The starting design is an antibody Fv modelled against a putative repeat protein of the TIGR04042 family from Prauserella, possibly a single domain of it. Every pose and outcome here comes from computation, and nothing has been measured.

Target: MPEVYFHVRWPDGVSRRFYSPSTVIEEHLRTGGRYRIGDFLERTRAALVVASERVAAVHGFPCGRAAATVVALDDLATDLPADAAVLVERFDR

Starting design: VH: QVQLVQSGAEVKKPGASVKVSCKASGFKVNSGYTHWVRQAPGQRLEWMGWIYILFSPMIYDAKFQGRVTITRDTSASTAYMELSSLRSEDTAVYYCARRRDLNGSLSVWGQGTLVTVSS VL: DIVMTQSPDSLAVSLGERATINCKSSQSLFDRLSGKIKLAWYQQKPGQPPKLLIYWASTRASGVPDRFSGSGSGTDFTLTISSLQAEDVAVYYCKQRSNGHTFGGGTKVEIK

The two are predicted to dock like this:
């Protein structure tokens, strides 16, 4: 299962790079997509749960890095106003 | 309304394990983090770890790594905290807690579960 | 790791008088992304779970009386009870969530 990284620009103007253990994230987010923070978290959580389940099916244990990505995204999103938005800039492998 | 209800008090011997349950009800979205906090008699509150209710594995404080296992039953909206190899210093009240808002602060707490570890 | 230091350890205040509780963090709790200070204050009465009083250093939680106020920025924070009531006898904790989660040592407030 090919790993992928996605780059997201946050309301502070800083771009941050995040890990996904599979390309499922590309089914939920699009390059150049701008998402409200709540929608973004919903999409990324959905994708990373699926990605972690696929890793568990192959390796017999869930992906700790997928969980770390969810935590990092939730931490950054905590305390942001409901209308805050992020920009998905690109994916790399 | 929103509440967290914990399982009852436990008395354990050193070396045993304990598993405390925390059932969530009244939350609009049953997807969030359940935090575990303990308090030994006369001591400060001590954060132990959390679980994202839709996701496994979870994050623990390094102090408890290797002895604590936090799990969930999503269908029952219940989180569990299991602490193994109990010692007398693990005697404490164990709380579960969740945030209600996006402000990140723990606004909803369970009633607490006293775990007593004695010979 | 962020160290949280509260002072005093205990405080005796006459009914109707002002109580002042201090909390100091070893690092700034300001979050540049959100513009919020990741500090909260909790009240704990004997046999009860903690109750959230203040979040974002100075914002009162729902249902918390106006006599409770929080202030401070950077690393130095204060919880003030402007006119102590009998029901305010409790232990008060500050808590940071800027890096990990850390409670202060607590301040016991008693009636003088």
């Amino acid at each position: 299962m090919p790993e992928v990284y996605f780059h997201v620009r946050w309301p502070d103007g800083v771009s941050r790079r995040f890990y996904s253990p599979s390309t499922v994230i590309e089914e939920h987010l699009r390059t150049g997509g701008r998402y409200r923070i709540g929608d973004f978290l919903e999409r990324t959580r959905a994708a990373l749960v699926v990605a972690s389940e696929r890793v568990a099916a192959v390796h017999g244990f869930p992906c700790g890095r997928a969980a770390a990505t969810v935590v990092a995204l939730d931490d950054l999103a905590t305390d942001l106003p409901a209308d805050a938005a992020v920009l998905v800039e690109r994916f790399d492998r | 309304q929103v509440q967290l209800v914990q399982s009852g008090a436990e008395v354990k011997k050193p070396g045993a394990s304990v598993k405390v349950s925390c059932k969530a009800s009244g939350f609009k979205v049953n997807s969030g983090y359940t935090h575990w906090v303990r308090q030994a008699p006369g001591q400060r509150l001590e954060w132990m770890g959390w679980i994202y209710i839709l996701f496994s594995p979870m994050i623990y404080d390094a102090k408890f790594q290797g002895r604590v296992t936090i799990t969930r039953d999503t269908s029952a909206s219940t989180a569990y905290m299991e602490l193994s190899s109990l010692r007398s210093e693990d005697t404490a009240v164990y709380y579960c807690a969740r945030r209600r808002d996006l402000n990140g602060s723990l606004s909803v707490w369970g009633q607490g579960t006293l775990v007593t570890v004695s010979s | 790791d962020i160290v949280m230091t509260q002072s005093p350890d205990s405080l005796a205040v006459s009914l109707g008088e002002r109580a002042t509780i201090n909390c100091k963090s070893s690092q700034s709790l300001f979050d540049r992304l959100s513009g919020k200070i990741k500090l909260a204050w909790y009240q704990q009465k004997p046999g009860q779970p903690p109750k959230l009083l203040i979040y974002w250093a100075s914002t009162r939680a729902s249902g918390v009386p106006d006599r409770f106020s929080g202030s401070g920025s950077g690393t130095d924070f204060t919880l003030t009870i402007s006119s102590l009531q009998a029901e305010d006898v409790a232990v008060y904790y500050c808590k940071q969530r800027s890096n990990g989660h850390t409670f202060g040592g607590g301040t016991k407030v008693e009636i003088k």

Heavy-chain residues carry the prefix H:, light-chain residues L:, and target residues none. Numbering runs sequentially along each chain.

CDR-H2 and H:Tyr33 lie against a helical surface of the target that includes Arg45, Val49, Ala67, Val70, Val71 and Asp74. CDR-H3 and the light chain meet the adjoining loop at Thr78 and Asp79, while L:Leu33 reaches across to Trp10. Each variant is built on the incumbent, the best design so far, and compared with it.

We begin in CDR-H1 with H:Y33F. The tyrosine packs against Asp74 and hydrogen-bonds to it. There is reason to expect that this substitution weakens binding, so the starting design stays. Phenylalanine contacts Val71 and Asp74, H:Arg99 forms a salt bridge with Asp74, and H:Leu54 meets Val49. In this setting, those gains apparently do not repay the loss of the hydroxyl's hydrogen bond.

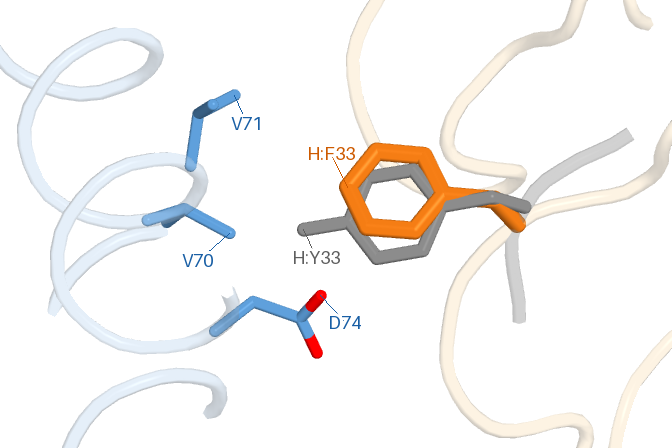
H:Y33F beside Val70, Val71 and Asp74, with the old side chain gray, the new one orange and target residues blue. Here and below, any dashes link polar atoms that lie close in one sampled model; the text counts only contacts that most of the models share.

L:K38R changes a CDR-L1 lysine that only grazes Asp75 and Asp79. The model predicts improved binding, and this variant becomes the incumbent. Arginine forms a salt bridge with Asp79 and a hydrogen bond to the Thr78 backbone. Its longer reach and broad guanidinium group probably let it engage both, with no change in charge.

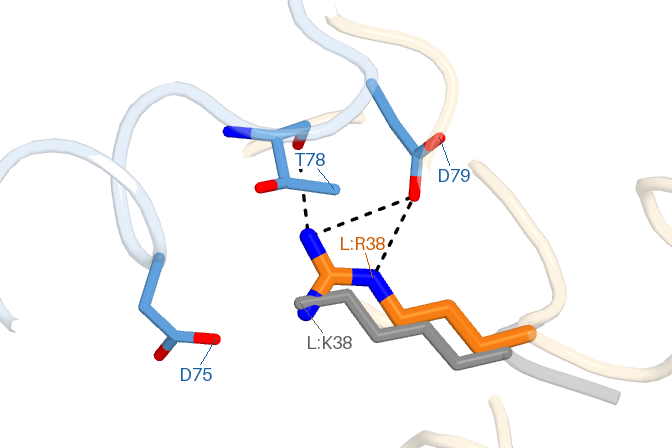
L:K38R with Asp75, Thr78 and Asp79.

H:Y33V puts a small, branched side chain in place of the tyrosine bonded to Asp74. This variant is predicted to bind far worse and is dropped. Valine hardly reaches Asp74, and H:Tyr52 shifts toward Val71 and Asp74, giving up its bond to Arg45. The penalty exceeds that for phenylalanine, suggesting that the ring matters more than the hydroxyl.

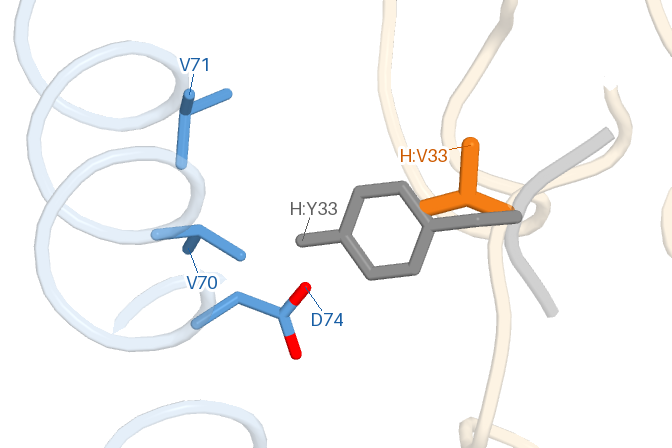
H:Y33V with Val70, Val71 and Asp74.

In CDR-H3, H:R99L replaces an arginine that hydrogen-bonds to Thr78. Predicted recognition of the target is poorer, and the arginine stays. Leucine makes no lasting contact, presumably because it is too short and has no polar group to offer the threonine.

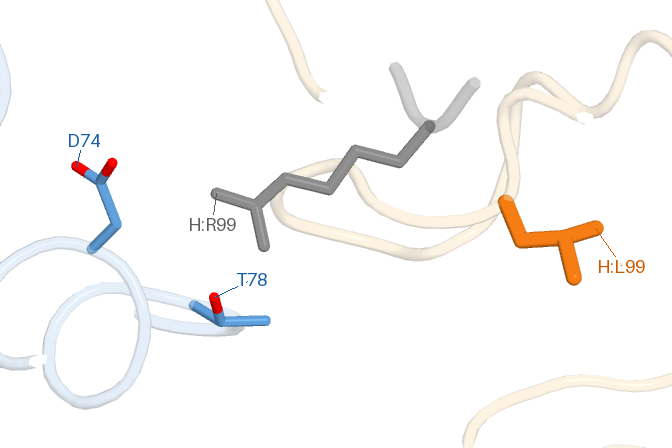
H:R99L with Asp74 and Thr78.

Further along that loop, H:G104Y adds a large ring where glycine lightly brushes Thr78 and Asp79. We can expect much weaker binding, so glycine is retained. The model cannot place this variant on the target with confidence. There may be no room for the ring, or the loop may need a backbone shape that glycine adopts easily.

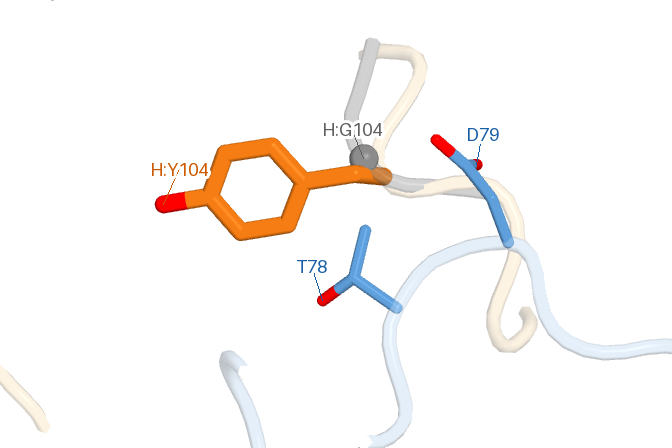
H:G104Y with Thr78 and Asp79.

L:R38S shortens the arginine that holds the Thr78 backbone and the Asp79 carboxylate. The computed result is severely impaired binding, and the incumbent stands. No reliable pose emerges. Serine has neither the charge nor the reach of arginine, which probably deprives the target loop of an anchor.

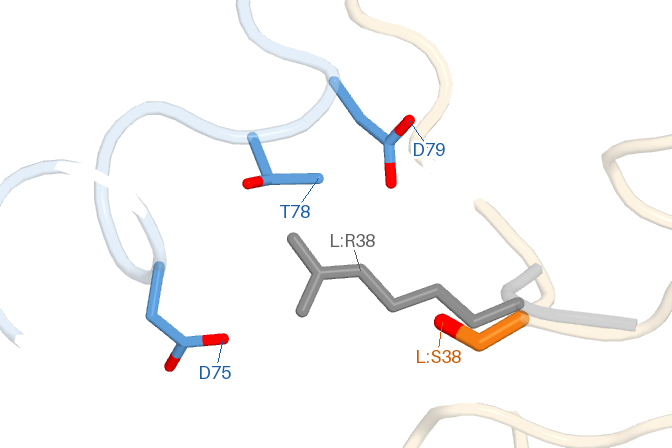
L:R38S laid onto the earlier design's pose, with Asp75, Thr78 and Asp79.

In CDR-H2, H:Y52E replaces a tyrosine that hydrogen-bonds to Arg45 and rests on Val70. The variant is expected to bind about equally well and is not adopted. Glutamate makes a salt bridge with Arg45 but loses the Val70 contact. The two effects may cancel, so a new charge pair need not be a net gain.

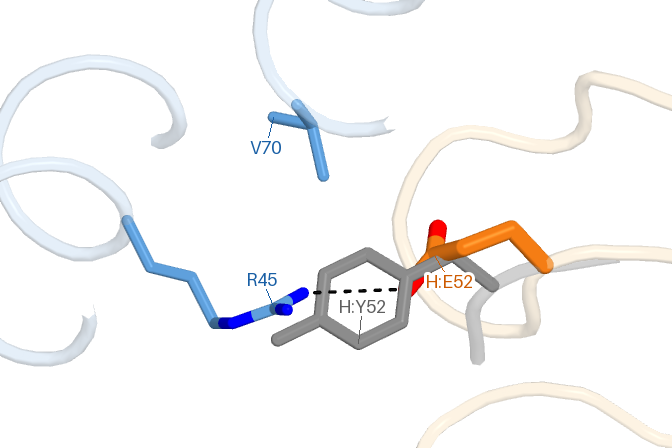
H:Y52E with Arg45 and Val70.

H:Y33F returns, now in the presence of L:Arg38, with the tyrosine still packed against and bonded to Asp74. Modelled recognition is essentially intact, and without a gain the tyrosine stays. Phenylalanine keeps the packing, and H:Arg99 again pairs with Asp74. The hydroxyl seems dispensable here, perhaps because the light chain now holds the target more securely in the model.

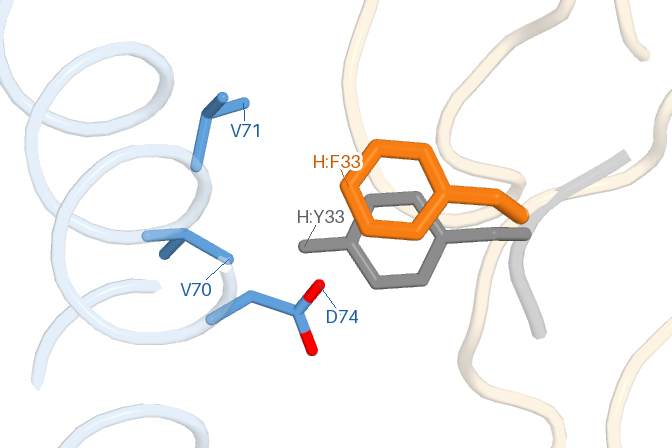
H:Y33F in the L:Arg38 background, with Val70, Val71 and Asp74.

H:F55M alters a CDR-H2 phenylalanine lying across Leu48, Val49, Ser52, Ala67 and Val70. There is reason to expect stronger binding, and the substitution is carried forward. Methionine keeps Val49, Ala67 and Val70, adds Ala66, and leaves Leu48 and Ser52. A flexible hydrophobic chain may fit among these small helical side chains better than a rigid ring.

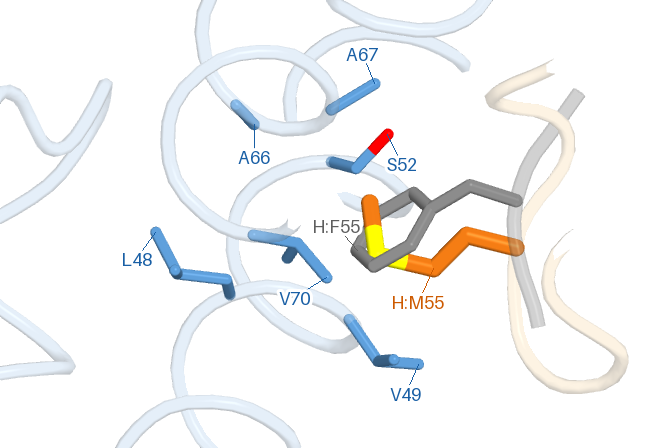
H:F55M with Leu48, Val49, Ser52, Ala66, Ala67 and Val70.

H:Y52H puts a smaller ring in place of the tyrosine, which now packs on Arg45 and Val70 and hydrogen-bonds to Arg45. The model predicts impaired binding, so the incumbent is unchanged. Histidine keeps Val70 and bonds to Asp74, but loses Arg45. That looks like a poor exchange in this background, whereas glutamate had preserved a link to the arginine.

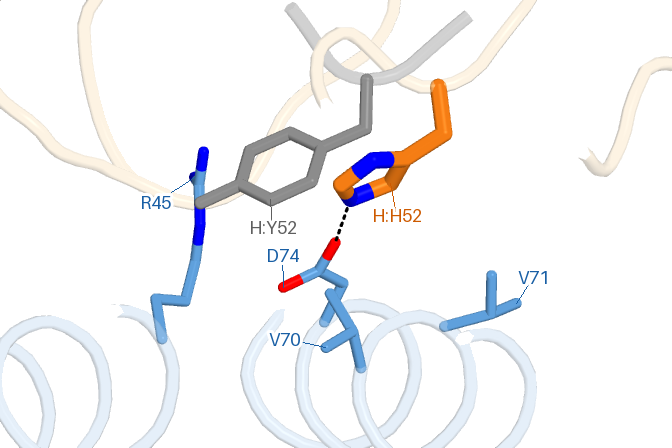
H:Y52H with Arg45, Val70, Val71 and Asp74.

Nearby, H:P57V replaces a proline that sits against Ala67 and Val71. This variant is predicted to bind better and takes over as the incumbent. Valine touches the same residues, but its neighbours adjust. H:Tyr52 gains packing on Val71 and Asp74 and a hydrogen bond to Asp74, while H:Tyr33 loses its own bond to that aspartate and H:Trp50 leaves Val71. H:Arg99 is also no longer close to the like-charged Arg45. Removing proline's backbone constraint may let the loop settle more favorably.

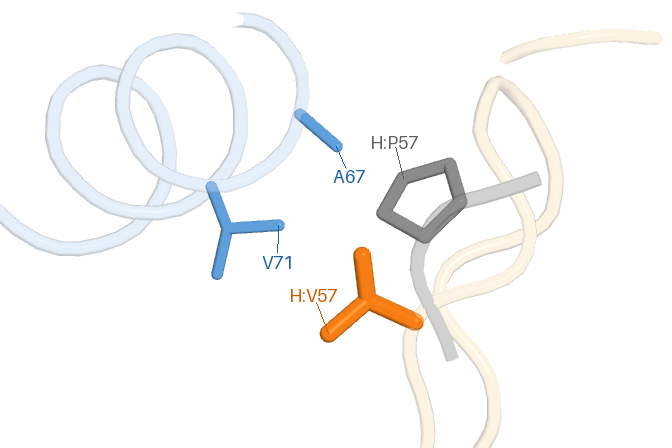
H:P57V with Ala67 and Val71.

H:Y52H is now tested alongside H:Val57. Here the tyrosine hydrogen-bonds to Arg45 and Asp74 and packs against Val70, Val71 and Asp74. Predicted recognition is better, and histidine joins the incumbent. It retains the Asp74 bond and the packing on Val71 and Asp74, while H:Leu102 gains contact with Leu80 and H:Met55 leaves Ala66. H:Val57 seems to have turned position 52 toward Asp74, where a compact polar ring fits and Arg45 matters less. A rejected substitution can be worth revisiting once a neighbour changes.

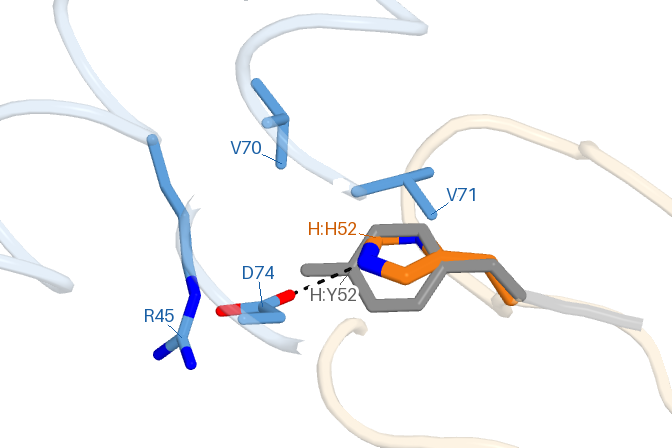
H:Y52H in the H:Val57 background, with Arg45, Val70, Val71 and Asp74.

H:L102F enlarges a CDR-H3 leucine that packs against Ala77 and Leu80 and shares a backbone-to-backbone hydrogen bond with Asp79. Binding is expected to be neither stronger nor weaker, so leucine remains. Phenylalanine keeps the backbone bond and Ala77, and trades Leu80 for Ile37, Leu41 and Ala82. This hydrophobic patch appears to accept either side chain, with no reward for the wider reach.

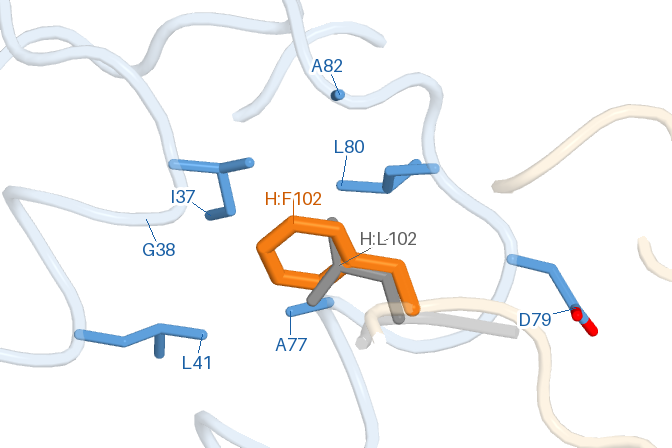
H:L102F with Ile37, Leu41, Ala77, Asp79, Leu80 and Ala82.

L:R38L substitutes a nonpolar side chain for the arginine bonded to Thr78 and Asp79. The computed outcome is impaired binding, and arginine is kept. Leucine only skims Asp79. L:Lys36 also loses its packing and its hydrogen bond to the Asp79 backbone, and L:Leu33 slips off Trp10. Together with the serine result, this suggests that the arginine helps seat the surrounding CDR-L1 loop.

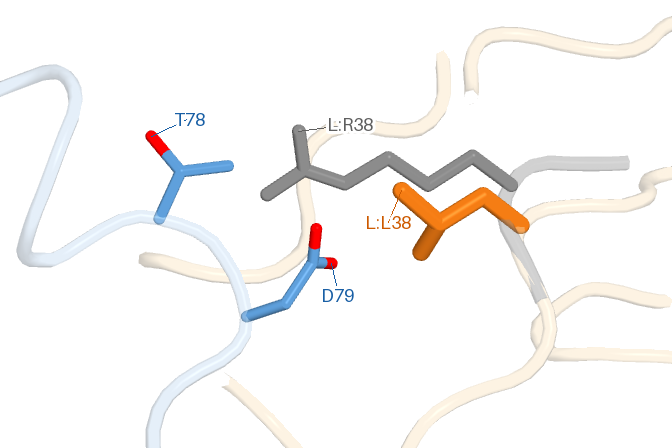
L:R38L with Thr78 and Asp79.

In CDR-L3, L:R97Q neutralizes another arginine that forms a salt bridge with Asp79. The variant is expected to bind much worse and is set aside. Its position on the target is too uncertain for contacts to be read. Glutamine can donate hydrogen bonds but is shorter and uncharged, so this site likely needs the charge pair even with L:Arg38 present.

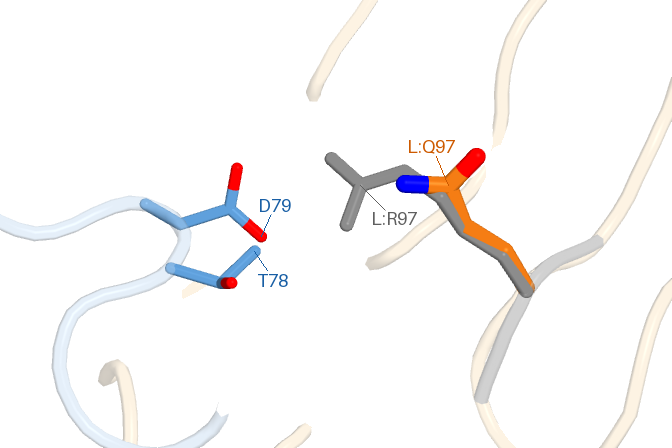
L:R97Q laid onto the earlier design's pose, with Thr78 and Asp79.

H:L102S puts a small polar residue in place of the leucine that covers Ala77 and Leu80 and bonds to the Asp79 backbone. Modelled recognition is poorer, so leucine stays. The backbone bond survives, but the side-chain packing disappears. H:Gly104 loses a hydrogen bond to Asp79, and H:His52 and H:Val57 leave Val71. H:Tyr33 regains its Asp74 bond, H:Trp50 returns to Val71 and H:His52 meets Val70, evidently without making up the loss. Since phenylalanine is tolerated, hydrophobic bulk is probably what this position needs.

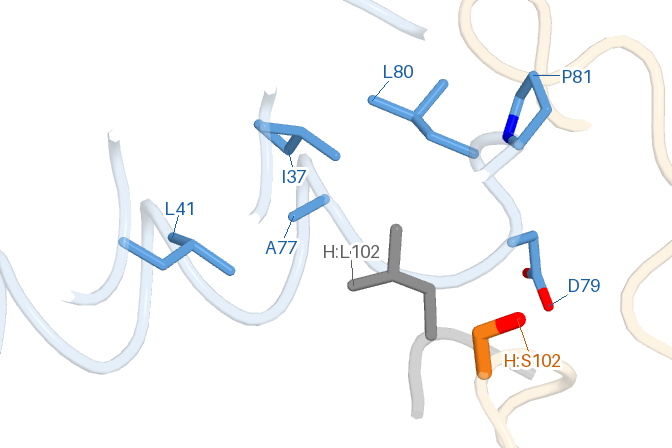
H:L102S with Ile37, Leu41, Ala77, Asp79, Leu80 and Pro81.

L:L33W enlarges the CDR-L1 leucine that nestles against Trp10, Asp12 and Leu76. There is reason to expect far weaker binding, and the incumbent holds. Tryptophan keeps those partners, reaches Arg16 and hydrogen-bonds to the Leu76 backbone. The contacts do not explain the drop, though the bulky ring might strain the fit.

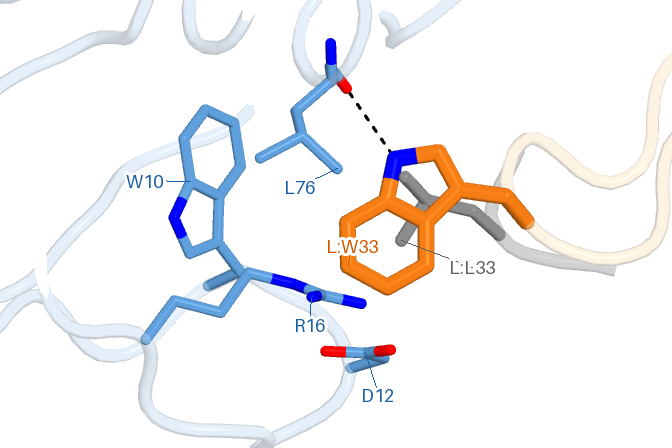
L:L33W with Trp10, Asp12, Arg16 and Leu76.

The best design overall combines L:K38R, H:F55M, H:P57V and H:Y52H. It is predicted to bind far better than the starting design, and its interface is modelled with confidence.

Final design: VH: QVQLVQSGAEVKKPGASVKVSCKASGFKVNSGYTHWVRQAPGQRLEWMGWIHILMSVMIYDAKFQGRVTITRDTSASTAYMELSSLRSEDTAVYYCARRRDLNGSLSVWGQGTLVTVSS VL: DIVMTQSPDSLAVSLGERATINCKSSQSLFDRLSGKIRLAWYQQKPGQPPKLLIYWASTRASGVPDRFSGSGSGTDFTLTISSLQAEDVAVYYCKQRSNGHTFGGGTKVEIK

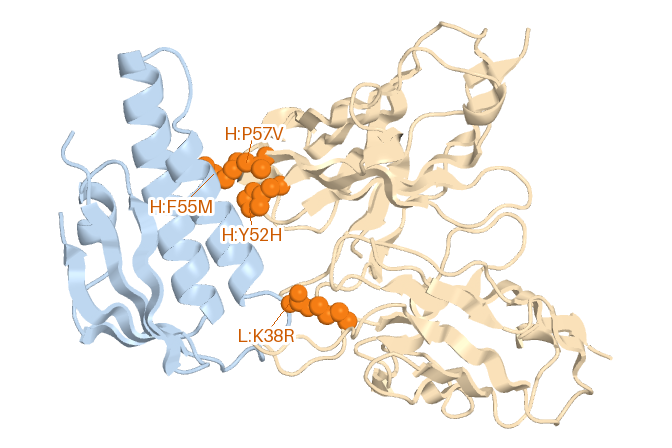
The whole final complex, with the target pale blue, the binder pale orange and side chains that differ from the start as orange spheres.

The predictions favor, above all, a binder that surrounds the target's Thr78 and Asp79 with positive charge and hydrogen bonds. That means arginine at L:38 and L:97 for Asp79, and at H:99 for Thr78. L:Lys36, L:Trp56 and the backbones of H:Leu102 and H:Gly104 add further bonds to Asp79. Beside them, H:102 needs a sizeable hydrophobic side chain, either leucine or phenylalanine, over Ala77.

On the helical surface, the models prefer methionine at H:55 against Ala67 and Val70, valine at H:57 against Val71, and an aromatic ring at H:33 against Asp74. Histidine at H:52 suits Asp74, but is favored only once H:Val57 is present. At the edges of the final interface, H:Leu54 rests on Arg45 and Val49 and H:Lys28 pairs with Glu42, though neither position is tested.

The changes to avoid, by these predictions, are neutral replacements for the three arginines, small side chains at H:33 or H:102, and bulky rings in place of H:Gly104 or L:Leu33. Well-placed charges and a comfortable fit appear to count for more with this target than added contact alone.